Side-chain preferences of a minibinder against a four helix bundle protein

The binder covered a largely helical surface of its target, a four helix bundle protein. At one end lay a tyrosine flanked by lysines and arginines. The surface continued past an isoleucine and several small side chains to a tryptophan, glutamates and the aromatic residues near the N-terminus.

Target sequence: MFTYSFEKLEVWVESKNFSKSIYLVTSKFPDNEKYGLISQLRRASISICSNIAEGSARNSFKDKAHFTTMAFSSAVEVLNQLIICFEIEFISENEYFKLRGDLESITNKLNALRTYQVNKSTEASK

Starting sequence of the 64-residue minibinder: SMEESKELLDSAVDKINDSFDNKDPEGFEELKKRLEEALKEGVLPGLAVIYIQIVEELLEVVSS

Predicted starting complex, target first:
Amino acid sequence: MFTYSFEKLEVWVESKNFSKSIYLVTSKFPDNEKYGLISQLRRASISICSNIAEGSARNSFKDKAHFTTMAFSSAVEVLNQLIICFEIEFISENEYFKLRGDLESITNKLNALRTYQVNKSTEASK
Amino acid sequence: SMEESKELLDSAVDKINDSFDNKDPEGFEELKKRLEEALKEGVLPGLAVIYIQIVEELLEVVSS
């Protein structure tokens, strides 16, 4: 089967693995959060890797940067929800700092990718 | 069908969540097959590939 170029991106691999971590940690949340925090965290975490993959398929660097920004926005949504989960004690301090560290690695790479794409879009318009 | 594939992709996260929470490897295998069919029909193929990858990872988890 054909391998897509986004499968080779470190930030995509990290965000996919992060989604797996979110599924594992939310599996122990109370059932009354099934359509609340559980669903919201899982959907937002998948959106990180989904937007990275969508951007990789775009032809223009301007479009690529747009999807990288959307991936970053999804990561911020996850961070907000992780902070809430920690404060209401759904996740332990160790789980929180591990997940927050993984997310910080992802957002750092997204910032670098977006800067590269914006610079390339400016070069292409010349 | 194209309509069935679009509906599948719209509900994929919900189906993934159900199979994961119920520890249902057969549910994941069926979902993967349907996503592979959607990929062949060309309905949002980038998204279909992503969901297949997530399903494969989580299937390993629930199959231990």
């Amino acid at each position: 089967m054909f391998t897509y170029s986004f499968e080779k991106l470190e930030v995509w691999v990290e965000s996919k693995n992060f989604s797996k971590s979110i599924y594992l940690v939310t599996s122990k949340f109370p059932d009354n959060e099934k359509y609340g925090l559980i669903s919201q965290l899982r959907r937002a975490s998948i959106s990180i890797c989904s937007n990275i993959a969508e951007g990789s398929a775009r032809n223009s660097f301007k479009d690529k940067a747009h999807f990288t920004t959307m991936a970053f926005s999804s990561a911020v949504e996850v961070l907000n929800q992780l902070i809430i989960c920690f404060e209401i004690e759904f996740i332990s301090e160790n789980e929180y700092f591990k997940l927050r560290g993984d997310l910080e690695s992802i957002t750092n790479k997204l910032n670098a990718l977006r800067t590269y794409q914006v610079n390339k879009s400016t070069e292409a318009s010349k | 069908s194209m309509e069935e594939s679009k509906e599948l992709l719209d509900s994929a996260v919900d189906k993934i969540n159900d199979s994961f929470d119920n520890k249902d490897p057969e549910g994941f295998e069926e979902l993967k097959k349907r996503l592979e069919e959607a990929l062949k029909e060309g309905v949002l193929p980038g998204l279909a590939v992503i969901y297949i990858q997530i399903v494969e990872e989580l299937l390993e988890v629930v199959s231990s």

All structures were computed, so every effect on binding is a prediction rather than a measurement.

Binder helix 1 lay against target Y23, R42, R43 and I46, while helix 3 ran from target Y4 and F6 past W12 to K20 and Y23. Each design was made from and compared with the current lead, initially the starting sequence.

(1) In I16H+Y51Q, the original isoleucine rested on target Y23 and the tyrosine grazed target I46. The swaps left the predicted hold looser. No reliable bound arrangement emerged. Greater polarity may have weakened nonpolar packing, although neither swap was tested alone.

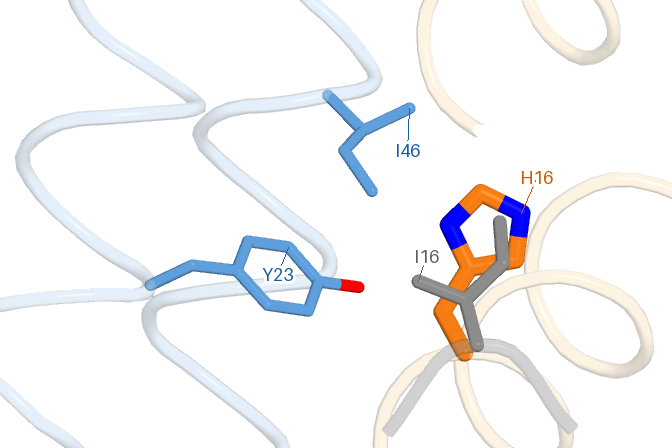
Binder swap I16H, with the old side chain in gray, the new one in orange and target Y23 and I46 in blue. Throughout, dashed lines are the polar contacts of just the one model drawn; only those that persist from model to model count as bonds in the text.

(2) L44S replaced a loop leucine that had no consistent contact with the target. The variant was predicted to bind about equally well and was set aside. Serine likewise found no partner, which probably explains the tolerance, although binder I50 gained packing against target W12.

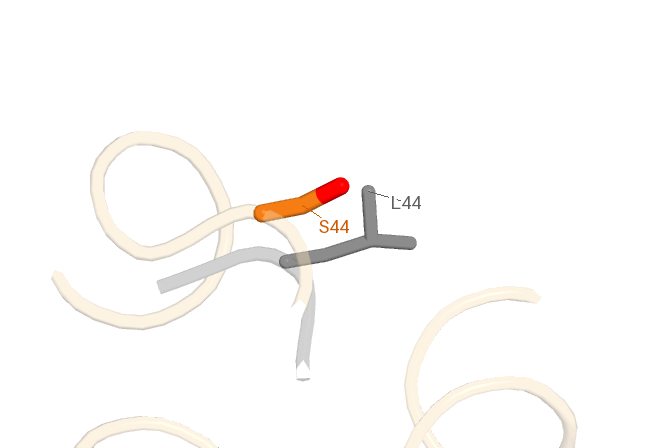
Binder swap L44S, with no target residue near enough to be drawn.

(3) The binder was altered by F20W+I54R, at positions that had packed against target Y23 and I46, respectively. Its modelled grip loosened, and the complex could not be placed with confidence. Either a larger ring or a charge beside a hydrophobic residue could have been responsible.

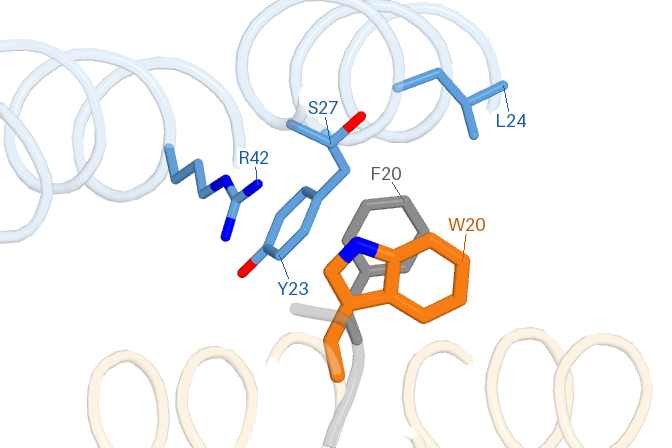
Binder swap F20W with target Y23, L24, S27 and R42.

(4) N17E+Y51M replaced an asparagine that lay against and hydrogen-bonded to target Y23, and the tyrosine bordering target I46. Compared with the current lead, this design showed a loss of predicted affinity. Its geometry was too uncertain to interpret, though the longer glutamate may have disturbed the hydrogen bond.

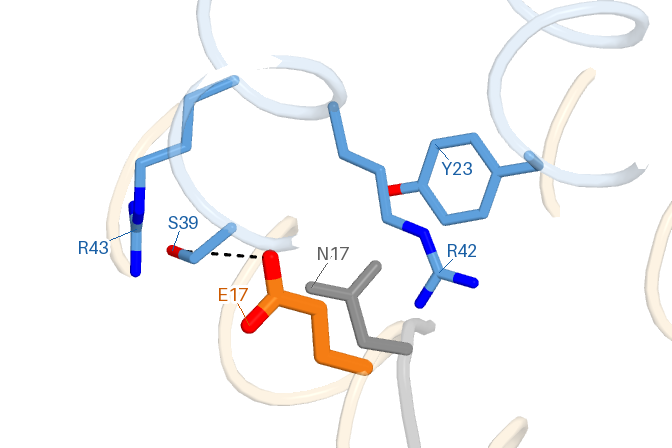
Binder swap N17E with target Y23, S39, R42 and R43.

(5) I16W+L58Y exchanged two aliphatic residues that both leaned on target Y23. Predicted engagement of the target waned, and no dependable binding mode remained. One or both aromatic replacements may have been too bulky for the space around that tyrosine.

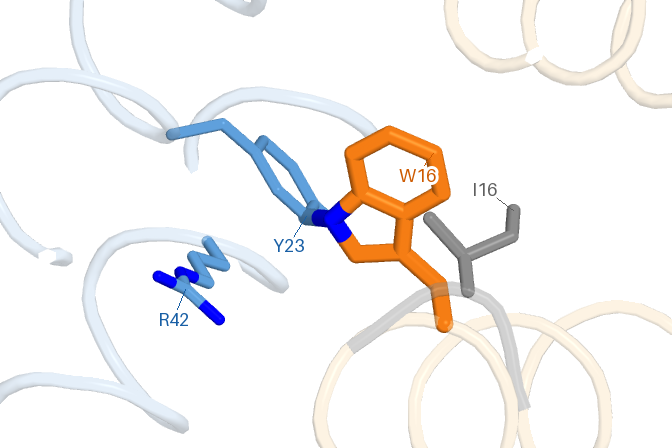
Binder swap I16W with target Y23 and R42.

(6) F20Y added a hydroxyl to a ring that sat against target Y23. The result was a loss in predicted affinity, with the new contacts unresolved. A hydroxyl is costly to bury without a hydrogen-bond partner, which could explain the preference for phenylalanine.

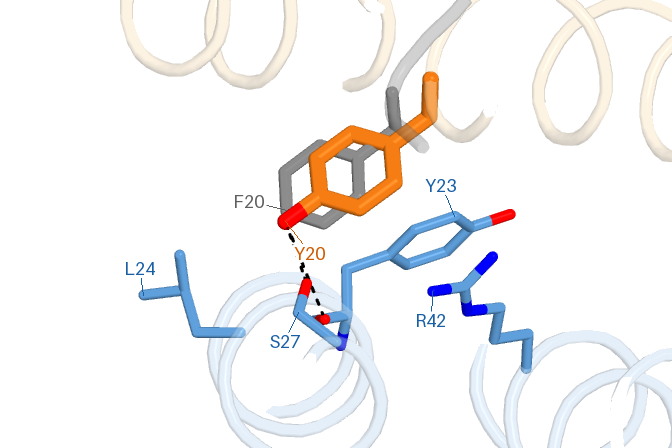
Binder swap F20Y with target Y23, L24, S27 and R42.

(7) D21R replaced the aspartate that formed a salt bridge with target R42. It left the computed hold looser than that of the current lead. The binder's placement became uncertain, plausibly because attraction to the target arginine had turned into repulsion.

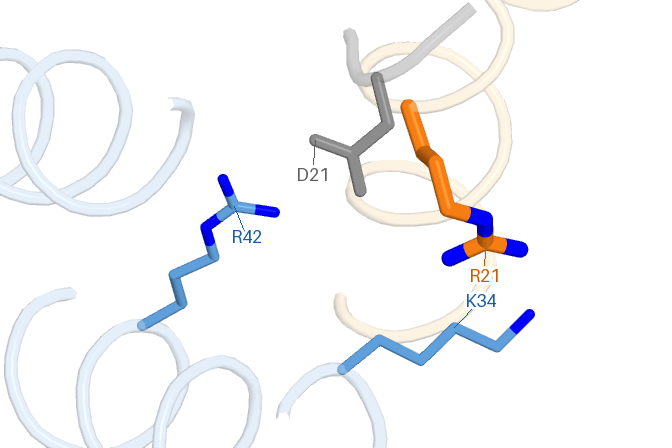
Binder swap D21R with target K34 and R42.

(8) E57Y exchanged a glutamate that paired with target K16 and K20. According to the prediction, the variant probably bound worse. No trustworthy complex was obtained, but a neutral tyrosine cannot form those salt bridges, making their loss a likely cause.

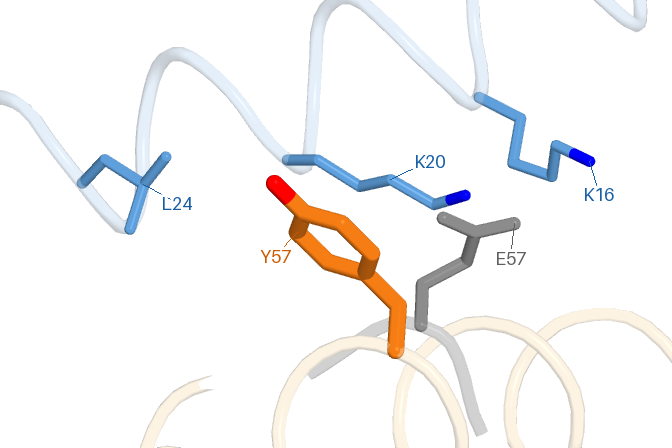
Binder swap E57Y with target K16, K20 and L24.

(9) The binder was altered by N17D+L44S, affecting the hydrogen-bond partner of target Y23 and the unengaged loop leucine. Its predicted grip stayed much as it was. Binder D17 preserved the bond and packing with Y23 and added a salt bridge to target R42, whose benefit was perhaps offset by the cost of desolvating the charges. The design was not adopted.

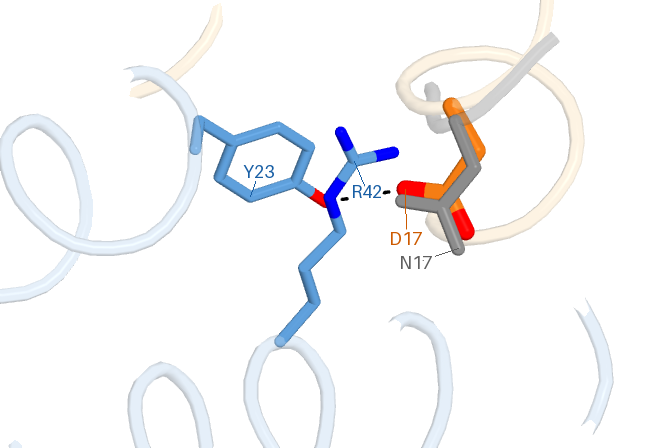
Binder swap N17D with target Y23 and R42.

(10) L58M changed a leucine in contact with target Y23. Relative to the current lead, the binder showed lower computed affinity and could not be positioned reliably. Flexible, unbranched methionine may have fitted less snugly despite being hydrophobic.

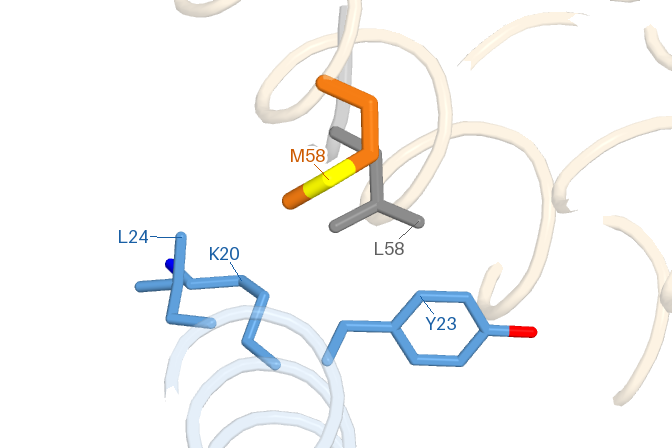
Binder swap L58M with target K20, Y23 and L24.

(11) L58V placed valine at the same position beside target Y23. Modelled engagement weakened, again without a well-defined complex. Valine is shorter and less favorable in helices; together with the methionine result, this suggested that leucine's particular shape mattered.

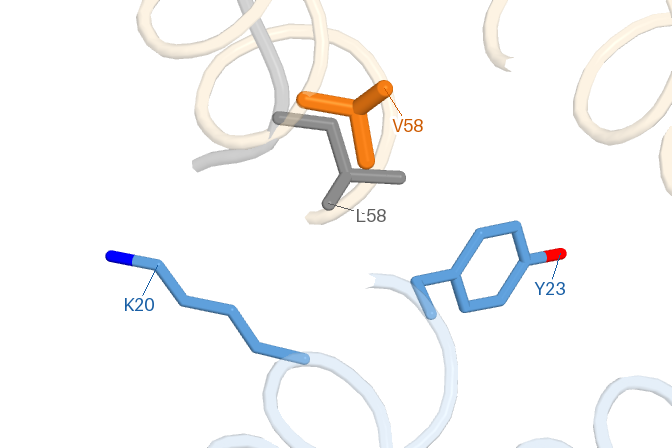
Binder swap L58V with target K20 and Y23.

(12) D18E lengthened an aspartate that only brushed target K34. Predicted affinity was roughly at parity with the current lead. The glutamate made no lasting contact, consistent with a peripheral position, and the starting sequence remained the lead.

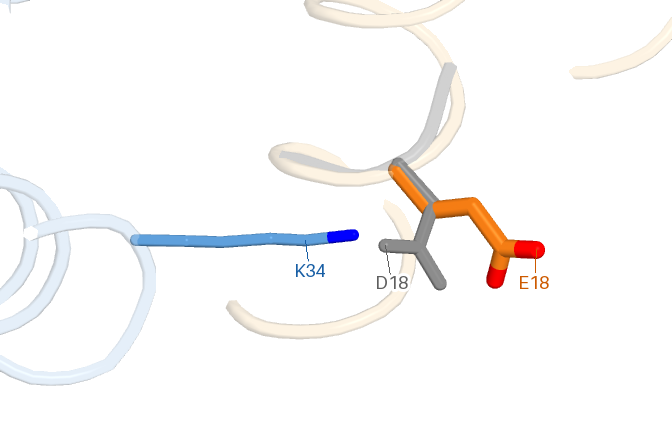
Binder swap D18E with target K34.

(13) L47R replaced a helix 3 leucine in marginal contact with target S50. It left the predicted hold tighter, and this design became the current lead. The arginine just reached target E54. Attraction between opposite charges may have helped, but so slight a contact did not fully explain the gain.

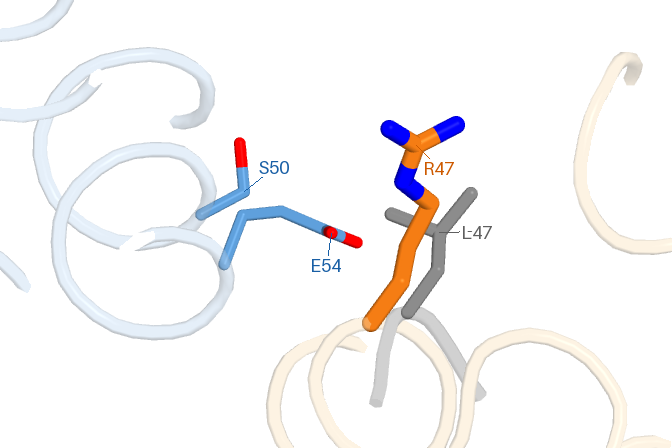
Binder swap L47R with target S50 and E54.

(14) L44S+Q53R changed the loop leucine, which now skimmed target E54, and a glutamine that hydrogen-bonded to target E7 and rested on target W12. The variant was predicted to bind better, and both swaps were carried forward. Binder S44 had no stable partner, whereas R53 formed a salt bridge with target E7 and packed against target M1 and W12. Since L44S alone had been neutral earlier, the arginine was the likelier contributor, though it was never tested separately.

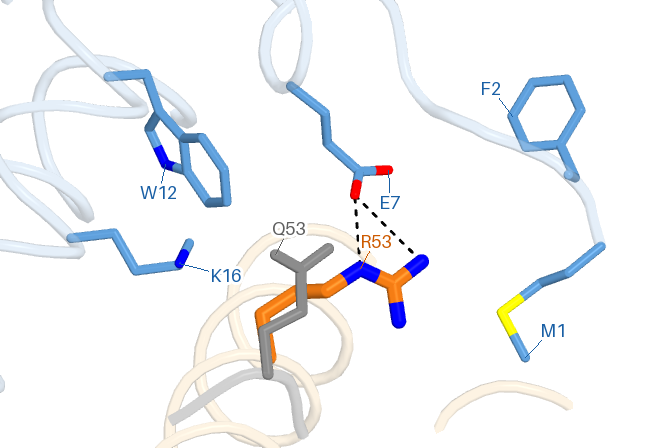
Binder swap Q53R with target M1, F2, E7, W12 and K16.

(15) The binder was altered by I50T, where isoleucine had packed against target F6, C49, S50 and A53. Its modelled grip tightened greatly, making this the current lead. Threonine retained the contacts with target C49 and S50 and hydrogen-bonded to target W12. Binder P45, R47 and V49 gained packing against target Y4, E54 and E7, respectively, while binder E57 lost its packing against target K20 but kept the salt bridge. The smaller, polar side chain probably satisfied the tryptophan's ring NH and let helix 3 settle more favorably.

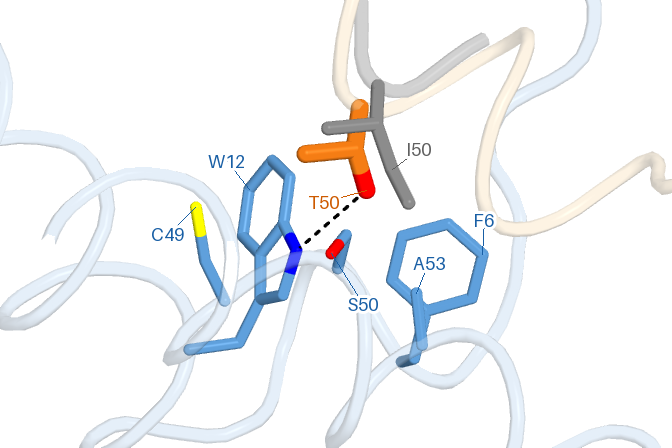
Binder swap I50T with target F6, W12, C49, S50 and A53.

(16) I16R+N17W replaced two residues lying against target Y23, including its hydrogen-bond partner. Compared with the current lead, the design showed a large loss of predicted affinity. Binder R16 made no persistent contact, and W17 packed against target Y23 and R42 without the hydrogen bond. Binder V13 lost its contacts with target R43 and I46, as did binder P45 with target Y4. New contacts from binder R47 to target S50 and from binder R53 to the target F2 backbone apparently could not compensate. Together, the swaps may have displaced helix 1.

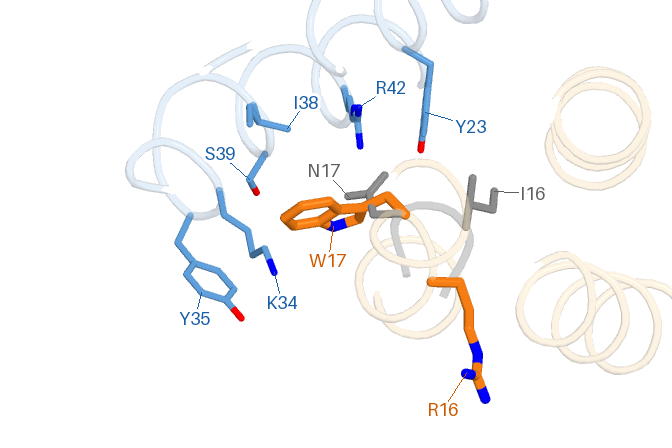
Binder swaps I16R+N17W with target Y23, K34, Y35, I38, S39 and R42.

(17) I54V shortened an isoleucine that rested on target I46. Predicted engagement persisted essentially unchanged, and the swap was not kept. Valine made only glancing contact with target K16, S19 and I46, suggesting that the extra carbon contributed little.

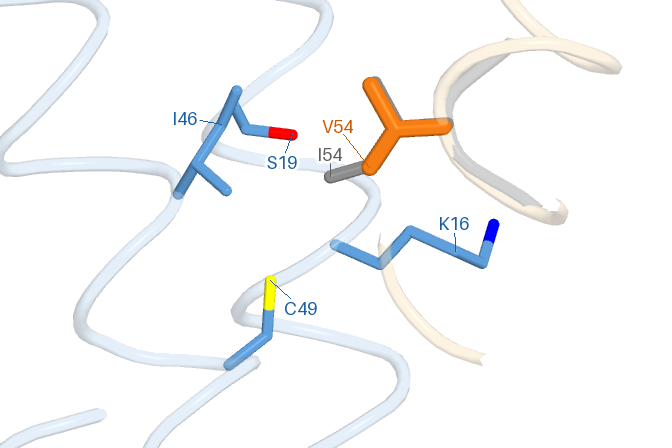
Binder swap I54V with target K16, S19, I46 and C49.

The best design overall was design 15, which carried L44S+L47R+I50T+Q53R and was predicted to bind far better than the start, with a confidently modelled interface.

Final sequence: SMEESKELLDSAVDKINDSFDNKDPEGFEELKKRLEEALKEGVSPGRAVTYIRIVEELLEVVSS

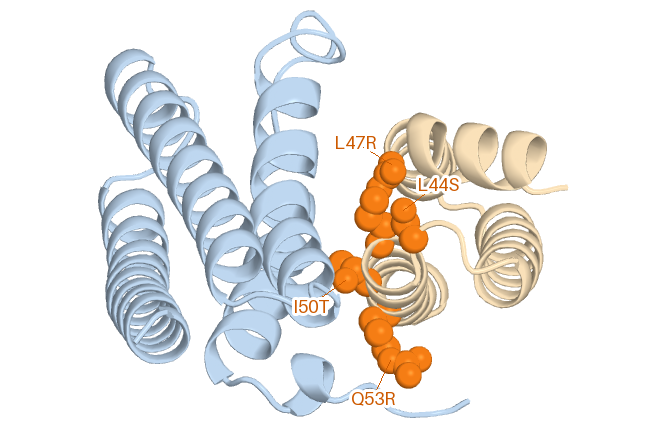
The final complex, with the target in pale blue, the binder in pale orange and side chains that differ from the start as orange spheres.

Taken together, the predictions favored polar partners for the target along binder helix 3: above all threonine at position 50, hydrogen-bonded to target W12, then arginine at 47 near target E54 and probably arginine at 53 opposite target E7. They also favored acidic residues at binder positions 21 and 57, facing target R42 and the K16 and K20 pair. Around target Y23, the preferred arrangement was binder I16, F20 and L58, with a compact hydrogen-bonding asparagine or aspartate at 17. Binder V13, D14 and V49 also formed part of the interface but were never varied, while positions 18, 44 and 54 tolerated glutamate, serine and valine, respectively. The changes to avoid, on these predictions, were removing the acids at 21 and 57 and enlarging, reshaping or adding polarity to the hydrophobic side chains around target Y23.